Biochemist: How does a helical minibinder grip a strand-rich surface where greasy side chains lie among charged ones? That is the problem posed by M-AAA protease-interacting protein 1, mitochondrial, from Ditrysia.

The target is: MTKIDFSVLRSVWDPSFTEKDFKFGTKQAISRVTQVISDGKYEQLNGLLTKPARLSLLRELERNWNNRHRALLALKHEDIQISSPRKVYFIRIADKKFCDVDMSFLALKWVPINAVDSLIFTEILARFHREYTPHCIPEWTIAYFKITRFEVLRR

The starting binder is: DEVDEALEKIKNKSLQKALILLVISFYKYFKKELDEDTLEILKKIIKEYKETGEIDPDEMIKLKENAKPKSKSMEDFLEVMFKLFDAINK

A model of the two together, with the target as the first chain:
């Protein structure tokens, strides 16, 4: 289903678009956002996420994520095993046009916890947003970011 | 040596837990695109894991033989699943 939508995006709005390059870029973005969270340098989220998405993420972290778990969120590009497009949106509002892509990411990494290697399973749902109105800067921004599953798989 | 063997056993248990999470996610992500035979195999793997704490390797082999990917996303997911399955069973 999303393969057809990506073909439409390439054919109608963006001849340079490829799913391969898009997936690679989204993994880079996820890796960077999770690294920023782990480092506690939240000002670096500016420009990576839209303002509503950034505020929502910060609220979620404050309410539901202690510092120990935040430190475990960092993901390298190679930790992300699955990057699966879930839905593509073509949005027209007056003379502006946008493409949104919902992506699921599943990551696995080994981390020492109390001198014992633990396997961490992380699921992230993120929406990537780009304005395709003529003369706009060609960049994808995260409009939604949620850690939907986080499991420390001991023993 | 015995320490190395014990550490490998612990890692394999963690990998089995990761594998079942991938199986559950695969079911959730693709259940509307999968045929009935494949869905039944997935349900059986998940049910038996809930009941016994173990993943039946024969059912994983049946899944590998029966699942026919209809998209690149499904194909990539299956590849990750079976790479992990193979790592556990070495």
């Amino acid at each position: 289903m999303t393969k057809i939508d990506f073909s439409v995006l390439r054919s109608v709005w963006d001849p340079s678009f490829t799913e391969k390059d898009f997936k690679f870029g989204t993994k880079q973005a996820i890796s960077r956002v999770t690294q920023v969270i782990s480092d506690g340098k939240y000002e670096q989220l500016n420009g990576l996420l839209t303002k509503p998405a950034r505020l929502s993420l910060l609220r979620e972290l404050e309410r539901n994520w202690n510092n120990r778990h935040r430190a475990l969120l960092a993901l390298k590009h190679e930790d992300i095993q699955i990057s699966s497009p879930r839905k593509v949106y073509f949005i027209r509002i007056a003379d502006k046009k946008f493409c949104d892509v919902d992506m699921s990411f599943l990551a696995l990494k080994w981390v020492p916890i109390n001198a014992v290697d633990s396997l961490i399973f992380t699921e992230i749902l993120a929406r990537f947003h780009r304005e395709y109105t003529p003369h706009c800067i060609p960049e994808w921004t995260i409009a939604y970011f949620k850690i939907t599953r986080f499991e420390v798989l001991r023993r | 040596d015995e320490v190395d063997e014990a550490l490998e056993k612990i890692k394999n248990k963690s990998l089995q837990k990761a594998l079942i999470l991938l199986v559950i996610s695969f079911y959730k992500y693709f259940k509307k695109e999968l045929d009935e035979d494949t869905l039944e195999i997935l349900k059986k793997i998940i049910k038996e894991y809930k009941e016994t704490g173990e993943i039946d390797p024969d059912e994983m082999i049946k899944l590998k033989e029966n699942a026919k990917p209809k998209s690149k996303s499904m194909e990539d997911f299956l590849e990750v699943m079976f790479k992990l399955f193979d790592a556990i069973n070495k």

Structural biologist: It must bury hydrophobic surface without stranding charges away from water. All structures and binding changes here are predictions, not measurements.

Biochemist: In binder helix 1, K11 rests on target W110, and L21 on target F121, E151 and L153. What do K11→R and L21→Y do?

Structural biologist: Predicted affinity falls sharply, and no reliable binding arrangement emerges. Tyrosine may be too bulky there, though either replacement could be responsible.

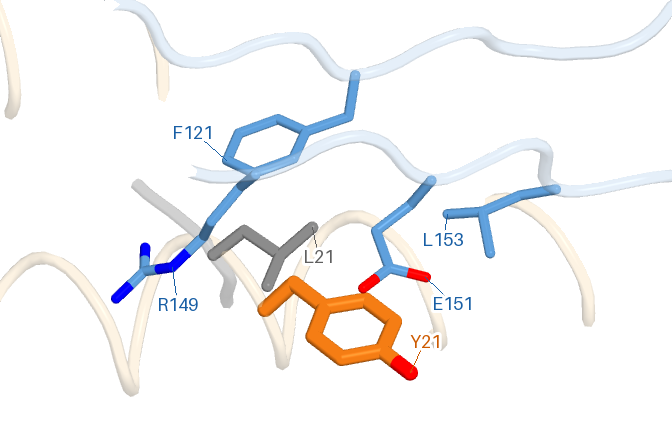
Binder L21→Y beside target F121, R149, E151 and L153, with the old side chain gray, the new one orange and target residues blue. Throughout, dashed lines are the polar contacts of just the one model drawn; a bond that most other predictions lack is treated as absent in the text.

Biochemist: In binder helix 4, F77 contacts target I82 and L106, and V80 meets target Q81 and I82. What about F77→E with V80→E?

Structural biologist: Predicted binding is far weaker, with no trustworthy placement. Burying carboxylates against hydrophobic side chains probably costs too much.

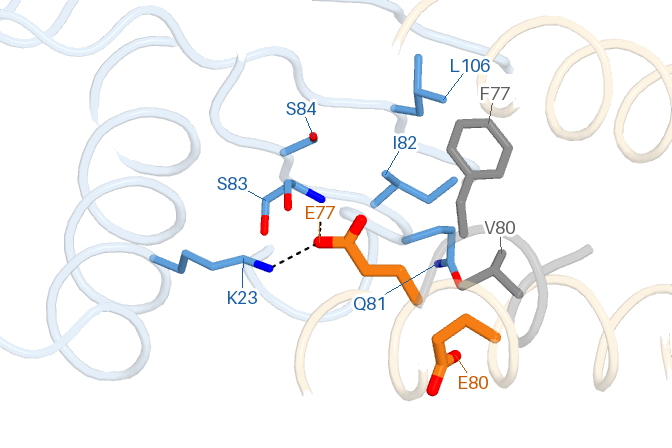
Binder F77→E and V80→E near target Q81, I82 and L106.

Biochemist: Binder A18 touches target L108, and binder L22 touches target F121. How do A18→D and L22→M fare?

Structural biologist: The mutant scores far below the starting design, and its docking is uncertain. I suspect aspartate's charge beside a leucine, but cannot exclude the methionine.

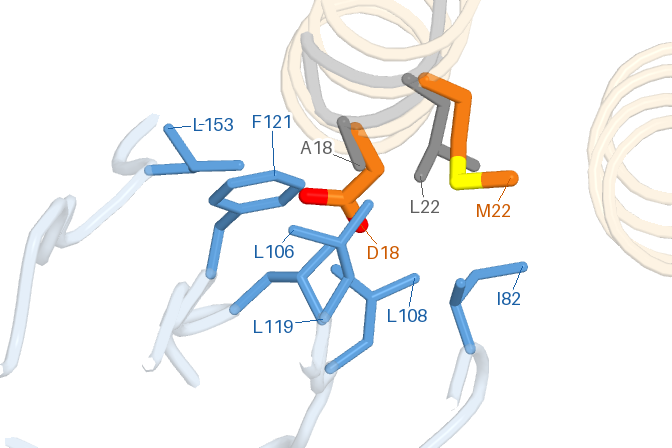
Binder A18→D and L22→M, laid onto the earlier pose, near target L108 and F121.

Biochemist: Binder D76 forms a salt bridge with target K23. Suppose D76→K accompanies F77→R, at the contact with target I82 and L106?

Structural biologist: That is expected to reduce affinity greatly, and no convincing complex appears. Lysine could repel target K23, while arginine puts charge on a greasy patch.

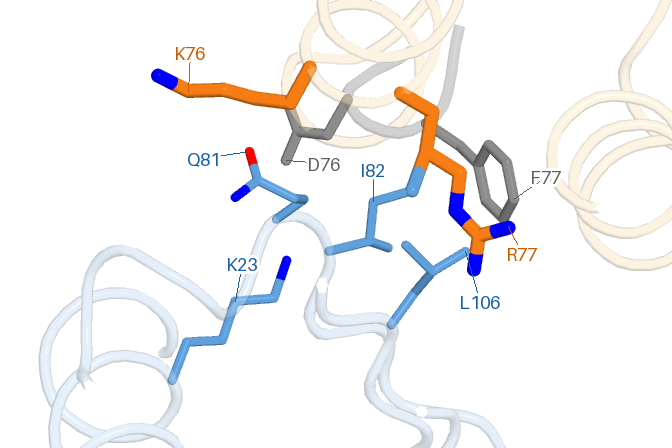
Binder D76→K and F77→R near target K23, I82 and L106.

Biochemist: Binder S14 touches target W110 and L119 and hydrogen-bonds to the backbone of target L153; binder K72 has no stable partner. What follows from S14→I and K72→E?

Structural biologist: Predicted affinity rises greatly, making this the incumbent, the design that edits now build on. Binder I14 nestles against target W110, L119, L153 and R154, while binder E72 sits near the like-charged target E19. Hydrophobic burial seems the likelier cause, although neither replacement is isolated.

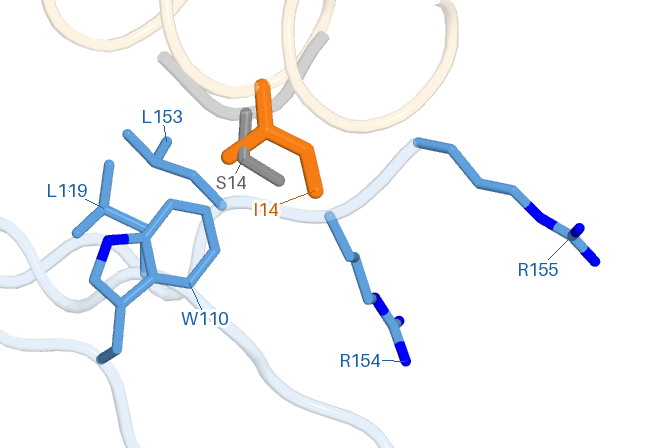
Binder S14→I among target W110, L119, L153 and R154.

Biochemist: Binder S73 now grazes target K23, S84 and P85, and binder D76 brushes target K23 and I82. And with S73→A and D76→E?

Structural biologist: Predicted binding is essentially unchanged, so the incumbent stays. Binder A73 skims target S84, and binder E76 forms a salt bridge with target K23, perhaps worth little in competition with water.

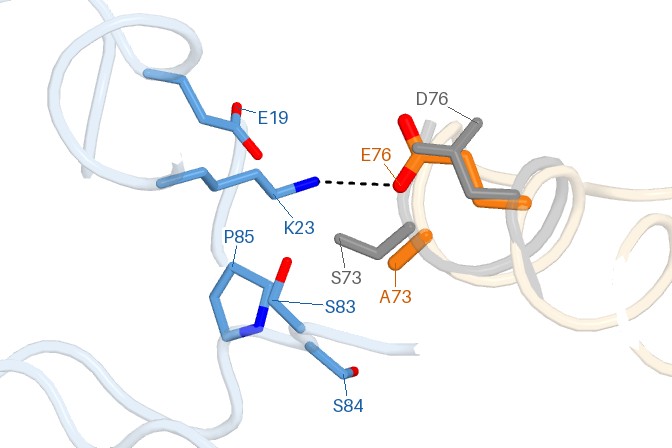
Binder S73→A and D76→E near target K23, S84 and P85.

Biochemist: In helix 1, binder F30 lightly touches target S84 and R86, while binder E33 has no lasting contact. What of F30→L with E33→Y?

Structural biologist: It scores far below the incumbent. Binder L30 finds no partner, and binder Y33 only grazes target M1. Binder Y29 loses its backbone hydrogen bond to target R86 and its contact with target S104, which may outweigh gains elsewhere.

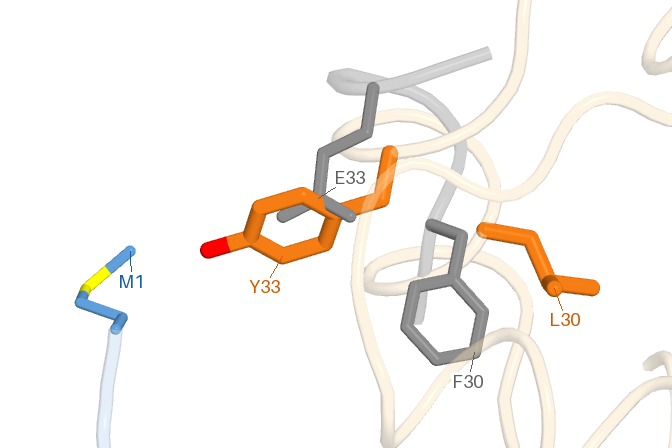
Binder F30→L and E33→Y with target M1, the old binder laid onto the new pose.

Biochemist: Take L21→I, against target F121, E151 and L153, with F30→Q, at the edge of target S84 and R86. What happens?

Structural biologist: Predicted affinity falls steeply. Binder I21 trades target E151 for R149, and binder Q30 keeps the faint contacts. Binder Y29 leaves target S104 and L106, suggesting a less favorable seating of the helix.

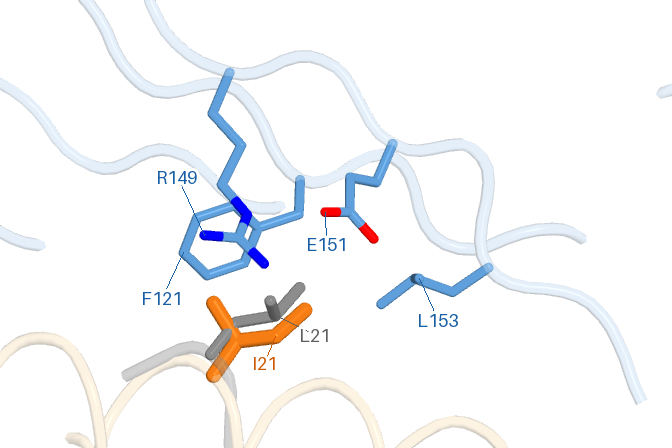
Binder L21→I beside target F121, R149, E151 and L153.

Biochemist: How about E33→A, at that unengaged position, with S73→Q, where serine brushes target K23, S84 and P85?

Structural biologist: Predicted binding is much weaker. Yet binder Q73 contacts target S84 and hydrogen-bonds to target T2 and the P85 backbone. Binder Y29 again leaves target S104 and L106, but the contacts don't clearly explain the drop.

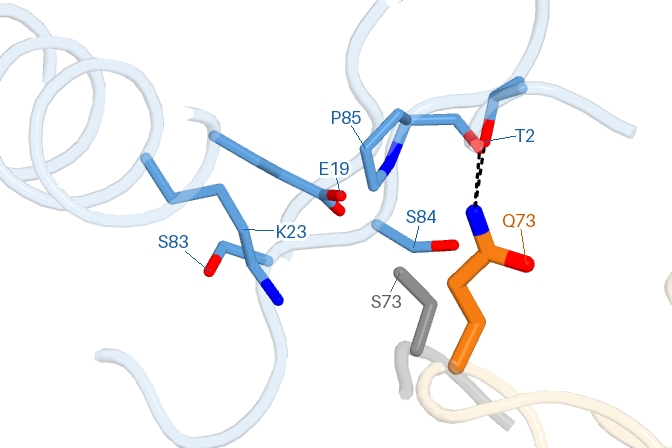
Binder S73→Q near target T2, S84 and P85.

Biochemist: What if L21→M, facing target F121, E151 and L153, joins D76→E, where aspartate skims target K23 and I82?

Structural biologist: The mutant scores about level with the incumbent and isn't kept. Binder M21 meets target F121, R149 and E151, and binder E76 pairs with target K23. Flexible methionine plausibly stands in for leucine.

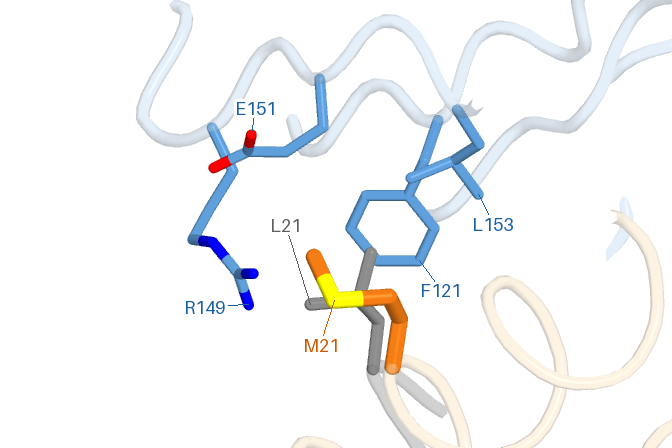
Binder L21→M beside target F121, R149, E151 and L153.

Biochemist: And the same D76→E with F30→V, removing the ring that grazes target S84 and R86?

Structural biologist: Predicted binding is stronger, and this becomes the incumbent. Binder V30 has no steady partner, but binder E76 now lies against target I82 and hydrogen-bonds to target S84 and the S83 backbone. Binder L21 and S25 engage target R149, and binder F26 reaches target I82. Since the earlier E76 mutants make no headway, the gain may depend on valine letting the helices settle differently.

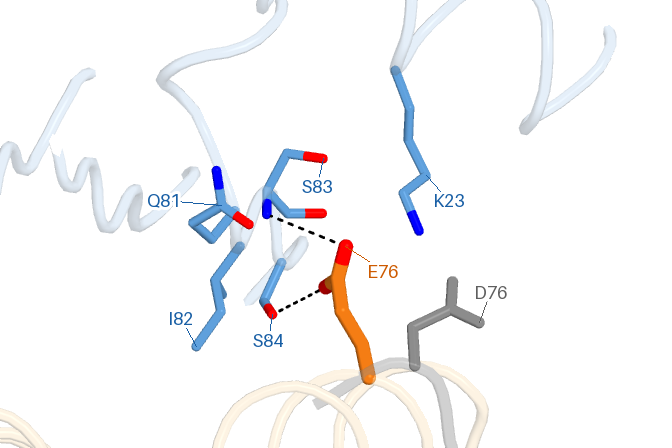
Binder D76→E near target K23, I82, S83 and S84.

Biochemist: Binder K11 still rests on target W110, and binder E72 lies near target E19. What do K11→I and E72→D give?

Structural biologist: A large fall in predicted affinity. Binder I11 loses the tryptophan, while binder D72 remains beside a like charge. Isoleucine may lack lysine's reach.

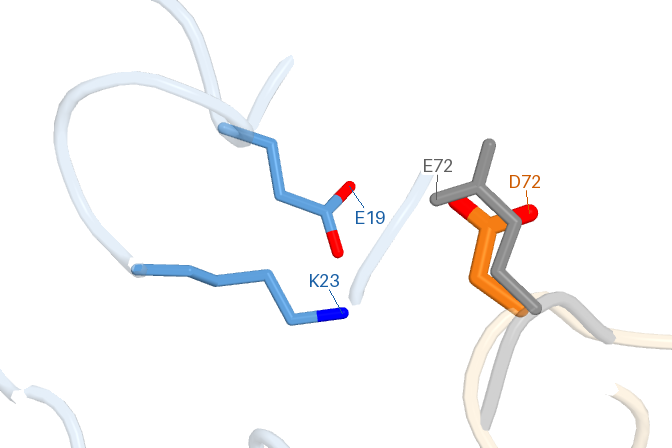
Binder E72→D near target E19 and K23.

Biochemist: Binder I10 leans on target R155, and binder Y29 on target R86. How does I10→E with Y29→I compare?

Structural biologist: It scores far below the incumbent. Both contacts persist, although binder E76 loses its hydrogen bond to target S84. An aromatic face may suit arginine better than isoleucine does, but the two effects can't be separated.

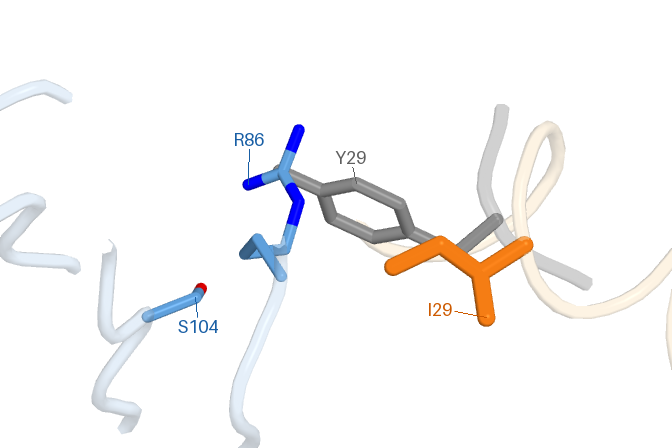
Binder Y29→I near target R86 and S104.

Biochemist: Suppose I10→E, at target R155, comes instead with I55→V, in a binder loop without steady target contact?

Structural biologist: This too is expected to reduce affinity greatly. Binder E10 still touches target R155, with no salt bridge. As the shared replacement, it is the natural suspect: nonpolar packing may matter more here than opposite charge.

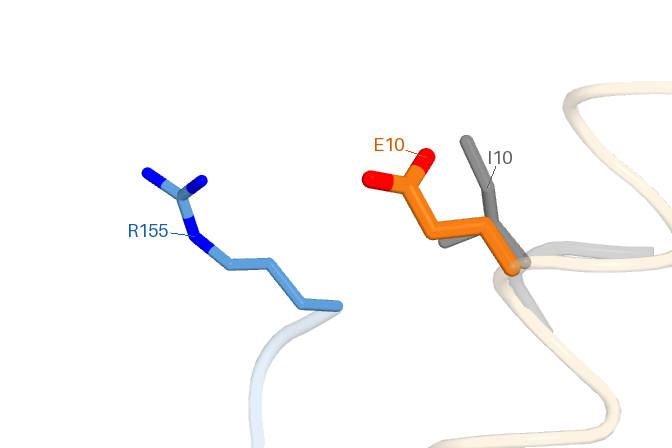
Binder I10→E beside target R155.

Biochemist: What about K11→R, on target W110, with V30→Q, where valine has no regular partner?

Structural biologist: Predicted binding is far weaker. Binder R11 keeps the tryptophan and Q30 stays unengaged, so local contacts don't explain it. Binder L21 and S25 lose target R149, hinting at a shifted helix.

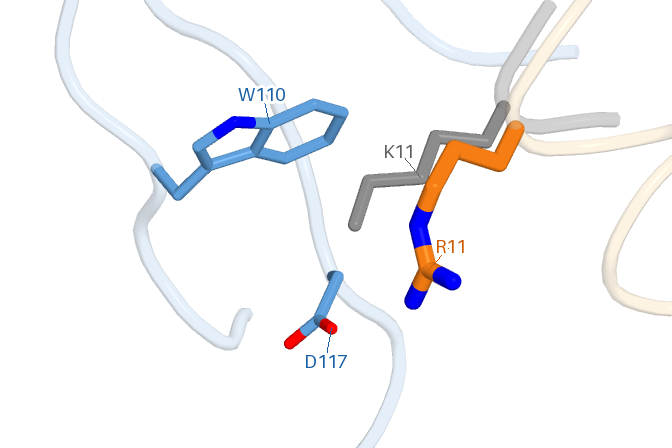
Binder K11→R near target W110 and D117.

Biochemist: Which design comes out best overall?

Structural biologist: The incumbent carrying S14→I, F30→V, K72→E and D76→E, whose predicted binding is far stronger than the starting design's.

Its sequence is: DEVDEALEKIKNKILQKALILLVISFYKYVKKELDEDTLEILKKIIKEYKETGEIDPDEMIKLKENAKPKSESMEEFLEVMFKLFDAINK

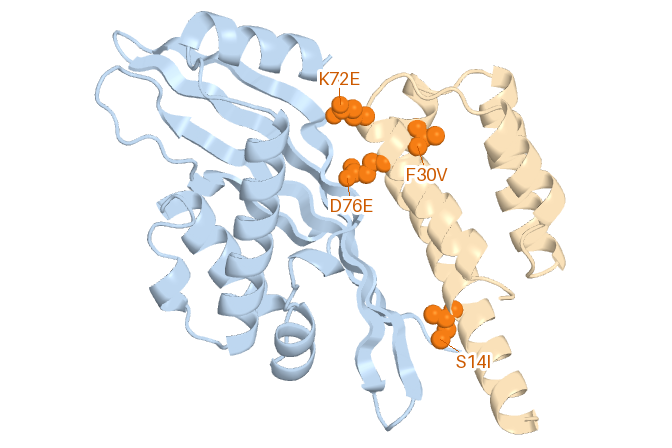
The final complex, with the target pale blue, the binder pale orange and side chains that differ from the start as orange spheres.

Biochemist: So what does this target want from a binder?

Structural biologist: The predictions favor a largely hydrophobic face on helix 1. Binder I14 fills the patch around target W110, L119 and L153, with binder K11 and L15 also on that tryptophan and binder I10 on target R155. Binder L21 and L22 cover target F121, while the aromatic binder F26 and Y29 meet target I82 and R86, respectively. On helix 4, binder V80 meets target I82, and binder L84 meets target L108. Polar groups fit where they find hydrogen bonds: binder S25 with target R149, and binder E76 with target S83 and S84, in a design with valine at binder position 30.

Because the replacements come in pairs, individual warnings are inferences. Still, the predictions argue against charge at binder positions 10, 18, 77 and 80, against tyrosine or isoleucine at 21, where methionine seems tolerated, and against leucine or glutamine at 30. They favor keeping binder K11 and Y29, and preserving the hydrophobic packing over adding hydrogen bonds at the rim.